Engineer: An arginine on a helix sits amid this site on the bAvd-like domain-containing protein from Gammaproteobacteria. We have an antibody Fv against it.

The target sequence is MSRQYRDAIISSEQMQIIKKFDTVVNYIYPIMQNAPRVHAVLRDKIINALFEQVDLFIKAGKSGQKSKLYLCDAGLANLRYLIRFATKSAQKIFTPRQHAVALTRISECGSMLNSWINKSK

The starting Fv is VH: QVQLVQSGAEVKKPGSSVKVSCKASGGLNRFYEISWVRQAPGQGLEWMGGIIPKFGIRNYAQKFQGRVTITADESTSTAYMELSSLRSEDTAVYYCARMDLSEDSLDSFSVWGQGTMVTVSS VL: QSVLTQPPSVSGAPGQRVTISCTGGNSNIGGLGQVHWYQQLPGAAPKLLIYGNDERPSGVPDRFSGSQSGTSASLAITGLQADDEADYYCQSVSSDETDFFFGGGTQLTVL

The predicted pose of the binder on its target:
Amino acid sequence: MSRQYRDAIISSEQMQIIKKFDTVVNYIYPIMQNAPRVHAVLRDKIINALFEQVDLFIKAGKSGQKSKLYLCDAGLANLRYLIRFATKSAQKIFTPRQHAVALTRISECGSMLNSWINKSK
Amino acid sequence: QVQLVQSGAEVKKPGSSVKVSCKASGGLNRFYEISWVRQAPGQGLEWMGGIIPKFGIRNYAQKFQGRVTITADESTSTAYMELSSLRSEDTAVYYCARMDLSEDSLDSFSVWGQGTMVTVSS
Amino acid sequence: QSVLTQPPSVSGAPGQRVTISCTGGNSNIGGLGQVHWYQQLPGAAPKLLIYGNDERPSGVPDRFSGSQSGTSASLAITGLQADDEADYYCQSVSSDETDFFFGGGTQLTVL
Repeated sequence: MSRQYRDAIISSEQMQIIKKFDTVVNYIYPIMQNAPRVHAVLRDKIINALFEQVDLFIKAGKSGQKSKLYLCDAGLANLRYLIRFATKSAQKIFTPRQHAVALTRISECGSMLNSWINKSK
Repeated sequence: QVQLVQSGAEVKKPGSSVKVSCKASGGLNRFYEISWVRQAPGQGLEWMGGIIPKFGIRNYAQKFQGRVTITADESTSTAYMELSSLRSEDTAVYYCARMDLSEDSLDSFSVWGQGTMVTVSS
Repeated sequence: QSVLTQPPSVSGAPGQRVTISCTGGNSNIGGLGQVHWYQQLPGAAPKLLIYGNDERPSGVPDRFSGSQSGTSASLAITGLQADDEADYYCQSVSSDETDFFFGGGTQLTVL
């Protein structure tokens, strides 16, 4: 096995948080796909925020920089805002229960991120 | 292990109310949903409603709207279901059941209480 | 009337395979809907057997399996045992997740 294969191993924190964030994506994405066309802009913003969050987690793990972890936290806060907005202004996108499930899963990712921040230099 | 322990059997007269409790050994301060499901003798399972205590969200089956009230007390880790204007048709075993909103088993009832028999008779 | 339809009873001999169907009248099972299955032994509370159409909780033997196709879901039990004699329920949720539906139940008899 060459050295480059070993260097491709993802950090434990990065792997765990992305795996947990998959539960956020898997819950929200189908709801977005069924959103009425009138909400297409909001739908696209939420979908983009979901996948941008994954990118932020990857960059944080690859760089090892604490500043990248704070960007991950800002990304989660942005997702919480967008989902809350989709619940209030577009009742056909998220019901109150769907909002609670999404927030639950995002909060669990936030707890994992806080643990990761505390372990970083 | 998480356990749901329900209050004991009740005998009620028509027109009265019953309040069944469900104590969760793992607490209610996490992201849990507690639902109530009843089963009349020889009949199937019937969902009545549920509560997400952390968010204060309640949903009730249409059949029970106006007669059922579901509440929770996080300090005692206990959920409650109150059914008013009781009829003989309300004679059933009443179960509480829990789901973890963060798990892959979402929308399924992974943990059940032992059941509470409520008998409505004159 | 149940949103989910199950046969009232099925039977099989020890060691055989049985299936229990669960049919929705609309998109509750098809599309993005998921079906969950419960076993209820006599005098006991229901127990989650299958979630998300085909996932087994820890402790459920692999001779229990679930599947979904179109507007129908199916629970299969292989290697039938006397202790499998119970009532079986399918369950789903409405598309907005505000209503939960159980099938009418299927009584399994082991001959």

How should I read the results?

Analyst: Structures and binding effects alike are computed, not measured. Numbering runs sequentially along each chain. HC and LC mark the antibody's heavy and light chains; unmarked residues, including that arginine, Arg97, are the target's.

Engineer: What comes of pairing HC Leu101Val with HC Asp107Asn in CDR-H3?

Analyst: Predicted affinity holds steady, so the starting design remains the current lead. The valine keeps leucine's packing on Val101 and Thr104 and its backbone hydrogen bond to Arg105. The asparagine replaces a salt bridge to Arg97 with a hydrogen bond, suggesting a neutral polar partner can serve.

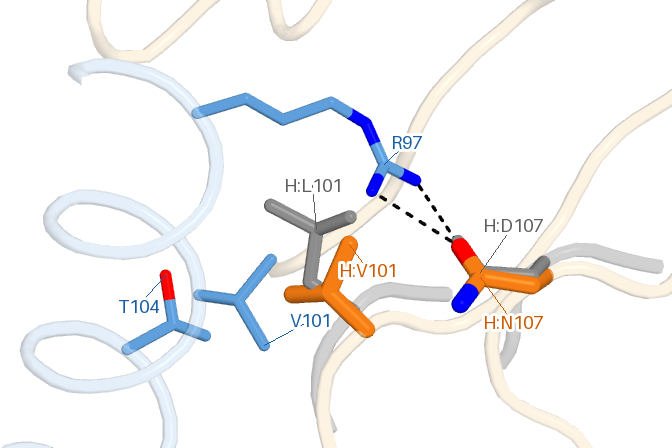
HC Leu101Val and HC Asp107Asn beside Arg97, Val101 and Thr104, with old side chains gray, new ones orange and target residues blue. These views use one predicted model apiece and draw its polar contacts as dashes; the text goes by what most predictions agree on, which may be fewer bonds.

Engineer: And HC Glu33Tyr in CDR-H1 with LC Ser95Leu in CDR-L3?

Analyst: The pair ranks far worse, with no reliable binding arrangement. The glutamate formed a salt bridge with Arg97, while the serine only grazed Gln98. Losing that charge is a plausible cause, but the mutations cannot be separated.

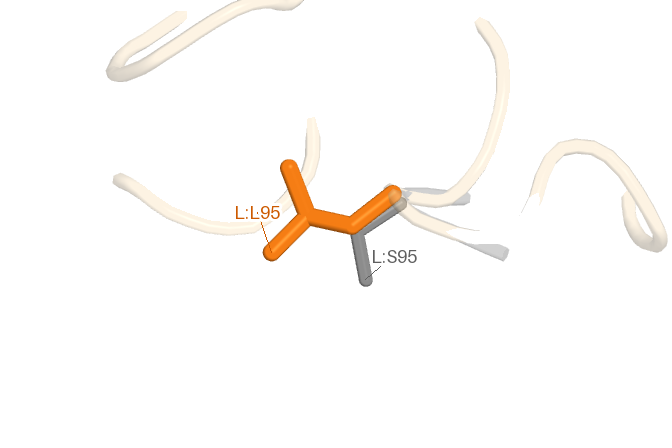
LC Ser95Leu overlaid on the earlier pose, with no target residue near enough to draw.

Engineer: What about HC Phe55Val in CDR-H2?

Analyst: It underperforms badly in silico, and its placement is uncertain. The phenylalanine rested against Ala100 and Leu103, a hydrophobic patch that valine is probably too small to cover.

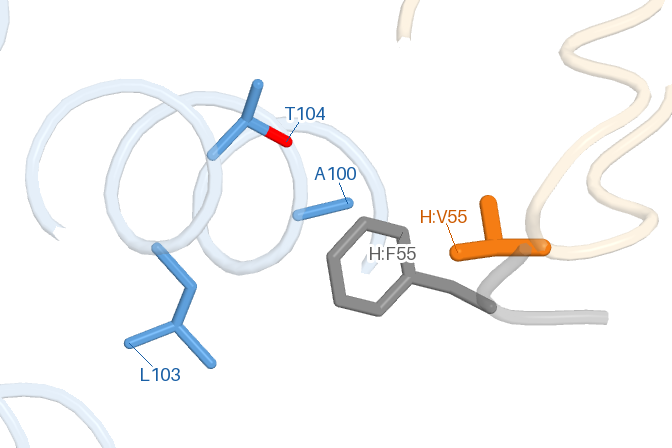
HC Phe55Val with Ala100, Leu103 and Thr104.

Engineer: How does HC Leu101Phe fare?

Analyst: It ranks worse, again without a trustworthy pose. Leucine fitted against Val101 and Thr104, as valine did, so an aromatic ring may be too bulky here.

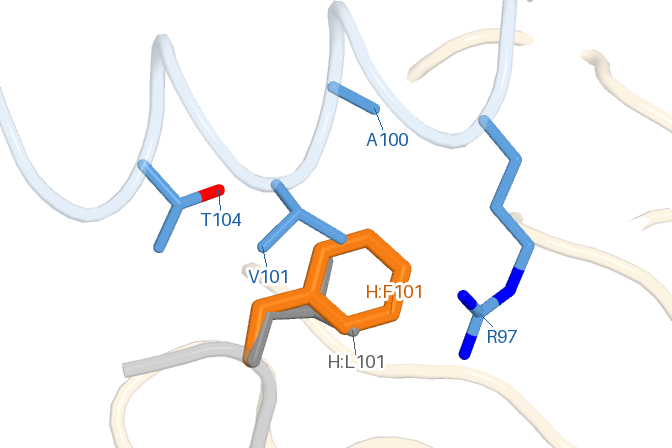
HC Leu101Phe with Arg97, Ala100, Val101 and Thr104.

Engineer: What does HC Phe31Asn do in CDR-H1?

Analyst: Predicted affinity rises, making this the current lead. Phenylalanine lay against Thr104 and Ser107. Asparagine keeps the Thr104 contact and touches Glu108, donating a hydrogen bond to it, so an amide seems better suited to this polar stretch. LC Glu97 also picks up contact with Gln98.

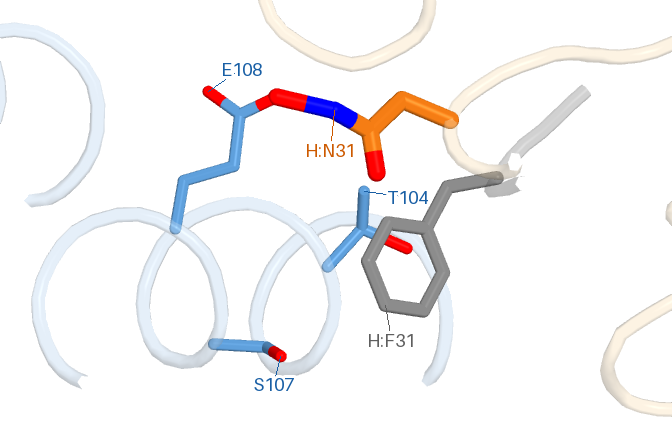
HC Phe31Asn with Thr104, Ser107 and Glu108.

Engineer: Over in CDR-L3, what about LC Glu97Gly?

Analyst: It is expected to enhance affinity and is carried forward. The glutamate had a salt bridge to Arg97 and hydrogen bonds to Tyr27 and Gln98; glycine offers just a backbone hydrogen bond to Arg97. However, LC Ser95 gains a backbone hydrogen bond to Gln98, LC Asp96 meets Thr95, and HC Glu33 packs against Arg97, although HC Leu101 loses Val101. Removing the side chain may let the loop settle closer.

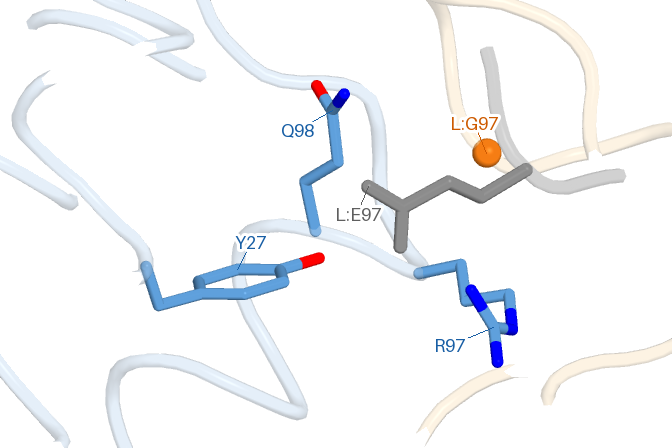
LC Glu97Gly with Tyr27, Arg97 and Gln98.

Engineer: How does HC Leu106Pro in CDR-H3 compare?

Analyst: It underperforms the current lead in silico. Proline retains leucine's contacts with Tyr27 and Val101, reaches Arg105, and adds a backbone hydrogen bond to Arg97. Those contacts do not explain the decline; perhaps the ring strains the loop.

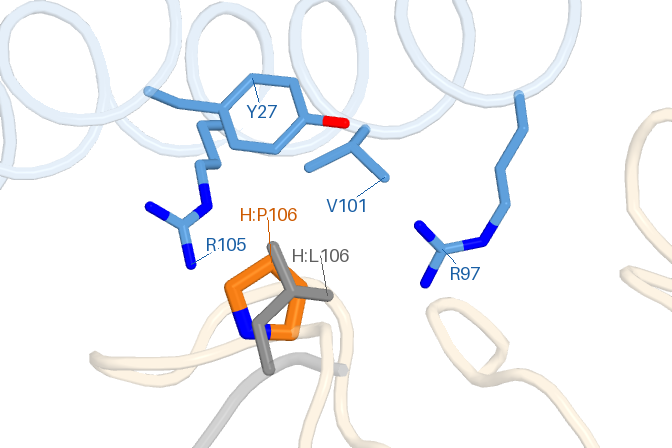
HC Leu106Pro with Tyr27, Arg97, Val101 and Arg105.

Engineer: And HC Ile57Val in CDR-H2?

Analyst: This trial ranks better and becomes the current lead. Valine is a methylene group smaller, yet both residues sit against Pro96 and Arg97, so the contacts leave the gain unexplained.

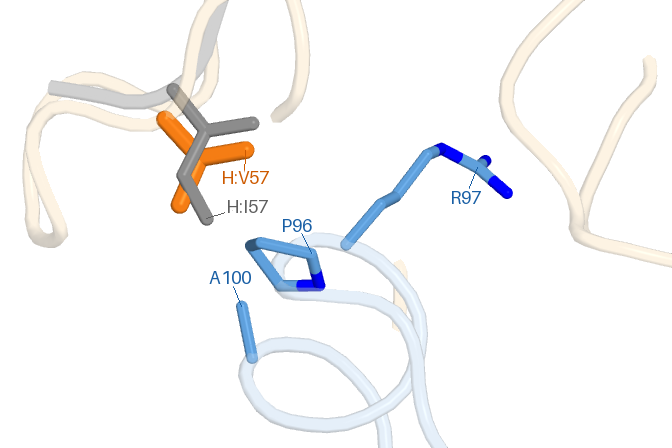
HC Ile57Val with Pro96, Arg97 and Ala100.

Engineer: What happens with HC Asn59Asp, in the same loop?

Analyst: Predicted affinity falls, and the asparagine stays. Either residue only brushes Arg97, so the new charge gains no salt bridge. It might repel the acidic groups already nearby.

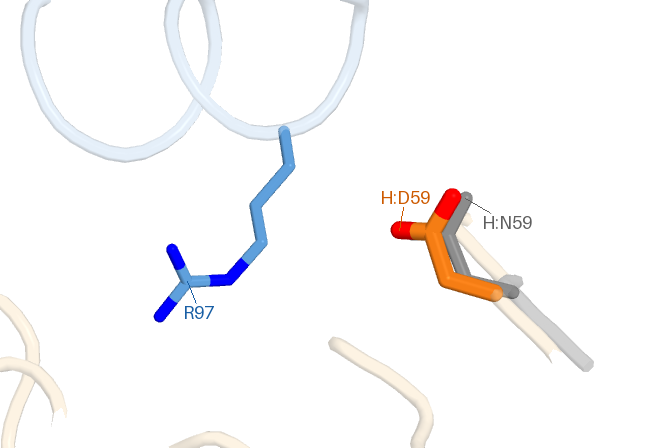
HC Asn59Asp with Arg97.

Engineer: What about HC Ser102Leu together with HC Asp104Pro in CDR-H3?

Analyst: The pair outperforms the current lead in silico and replaces it. Serine's hydrogen bond to Glu108 goes, as does the one from HC Asn31, but leucine lies across Thr104, Arg105 and Glu108, whose side chains all offer carbon to pack against. HC position 104 makes no lasting target contact before or after, though proline could stiffen the loop. This trial cannot apportion the credit.

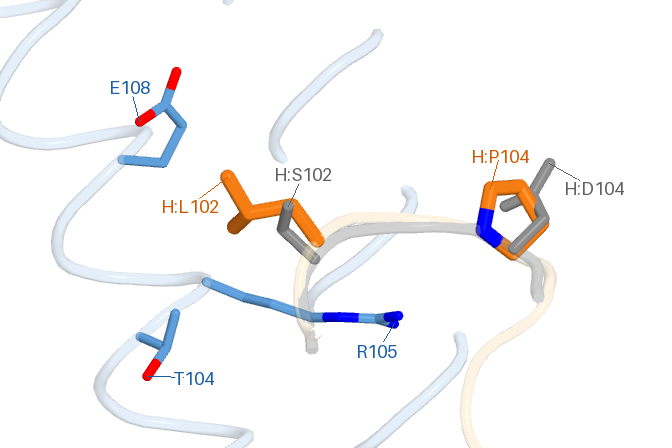
HC Ser102Leu and HC Asp104Pro with Thr104, Arg105 and Glu108.

Engineer: Suppose HC Tyr32Lys in CDR-H1 is combined with HC Leu106Pro?

Analyst: That ranks far worse. Neither tyrosine nor lysine holds a target contact. Proline again keeps Tyr27 and Val101 and bonds to Arg97 through its backbone, while HC Asn31 loses Thr104. Since proline alone was unfavorable earlier, it probably contributes; the lysine's share is unclear.

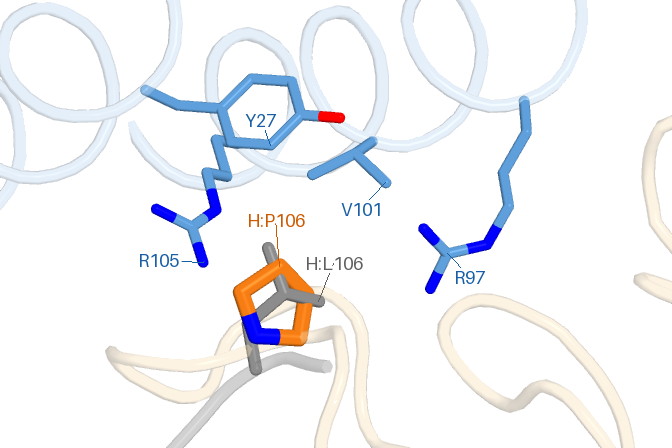
HC Leu106Pro with Tyr27, Arg97, Val101 and Arg105.

Engineer: How does HC Glu33Asp turn out?

Analyst: It is expected to reduce affinity sharply. Aspartate preserves the salt bridge to Arg97 but loses glutamate's packing against it. LC Ser95 also loses its bond to Gln98, and LC Asp96 its packing on Thr95. Side-chain length apparently matters even when the charge is right.

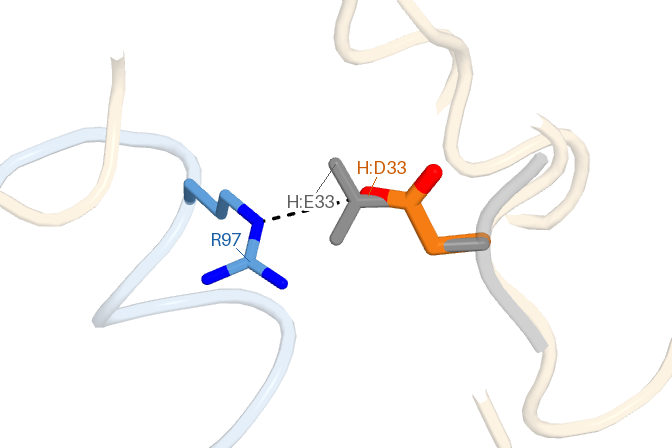
HC Glu33Asp with Arg97.

Engineer: And HC Glu103Ala in CDR-H3?

Analyst: Predicted affinity falls steeply, and the antibody adopts a different pose. The glutamate had a backbone hydrogen bond to Arg105, whereas alanine has no consistent contact. Alanine could in principle make that bond too, so the glutamate side chain may help indirectly, through loop shape or attraction to the arginine.

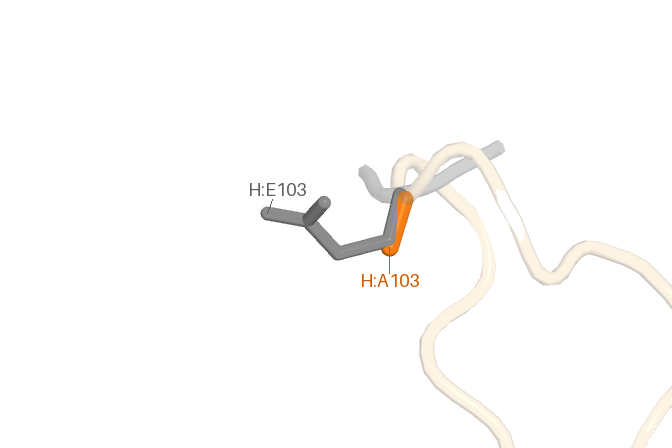
HC Glu103Ala with the old binder overlaid on the new pose and no target residue near enough to draw.

Engineer: What is the result for HC Asp107Ile?

Analyst: It underperforms by a wide margin in silico. The salt bridge to Arg97 gives way to simple packing, HC Glu33 stops packing on that arginine, and CDR-L3's backbone bonds rearrange. Given that asparagine was tolerated alongside HC Leu101Val, the likely problem is that isoleucine's side chain cannot accept a hydrogen bond.

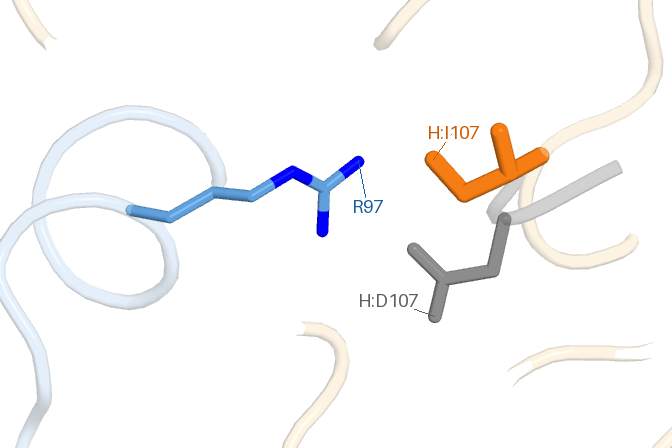
HC Asp107Ile with Arg97.

Engineer: What about LC Val93Ile in CDR-L3?

Analyst: It ranks about level, so the current lead stands. Valine had no persistent target contact, and the longer isoleucine only skims Arg97. LC Asp96 gains a backbone hydrogen bond to Gln98 without evident benefit.

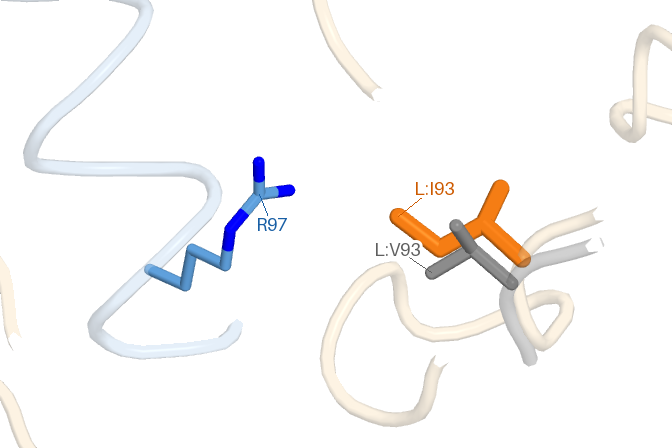
LC Val93Ile with Arg97.

Engineer: And HC Leu102Asn?

Analyst: Predicted affinity falls. Asparagine touches only Glu108, giving up leucine's packing on Thr104 and Arg105. With HC Pro104 unchanged, this supports a contribution from the leucine itself, probably through broader nonpolar contact.

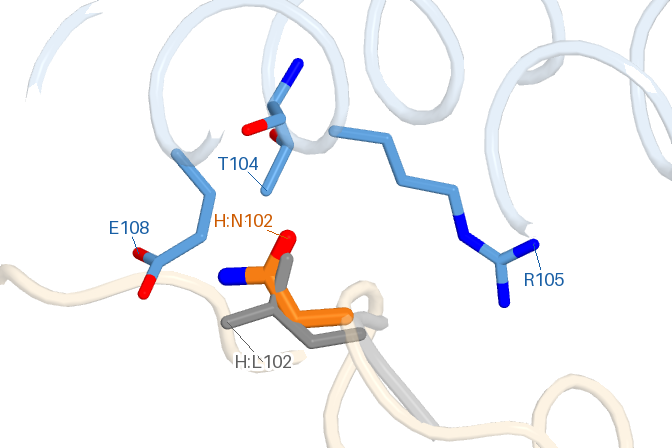
HC Leu102Asn with Thr104, Arg105 and Glu108.

Engineer: Which design comes out best overall?

Analyst: The one carrying HC Phe31Asn, HC Ile57Val, HC Ser102Leu, HC Asp104Pro and LC Glu97Gly. It ranks far better than the start, and its interface is predicted with confidence.

Its sequence is VH: QVQLVQSGAEVKKPGSSVKVSCKASGGLNRNYEISWVRQAPGQGLEWMGGIIPKFGVRNYAQKFQGRVTITADESTSTAYMELSSLRSEDTAVYYCARMDLLEPSLDSFSVWGQGTMVTVSS VL: QSVLTQPPSVSGAPGQRVTISCTGGNSNIGGLGQVHWYQQLPGAAPKLLIYGNDERPSGVPDRFSGSQSGTSASLAITGLQADDEADYYCQSVSSDGTDFFFGGGTQLTVL

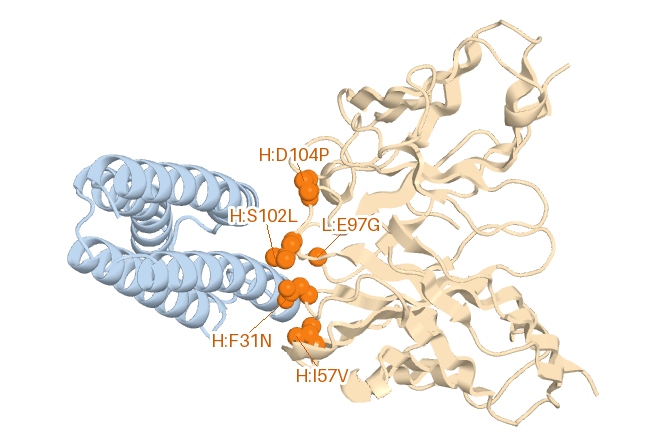
The whole final complex, with the target pale blue, the binder pale orange and side chains that differ from the start as orange spheres.

Engineer: So what does this target want from a binder?

Analyst: The predictions favor polar partners around Arg97: the full reach of glutamate at HC 33, and aspartate, or possibly asparagine, at HC 107. Glycine at LC 97 goes with CDR-L3 backbone bonds to Thr95, Arg97 and Gln98.

Along the helical face, they favor hydrophobic side chains of suitable size: HC Phe55 over Ala100 and Leu103, HC Val57 at Pro96, HC Leu106 against Tyr27 and Val101, an aliphatic residue at HC 101, and HC Leu102 across Thr104, Arg105 and Glu108. They also prefer HC Asn31 beside Thr104 and HC Glu103 near Arg105.

They disfavor shortening HC 33, 55 or 103, an aromatic ring at HC 101, asparagine at HC 102, proline at HC 106, a hydrophobic residue at HC 107, and extra negative charge at HC 59.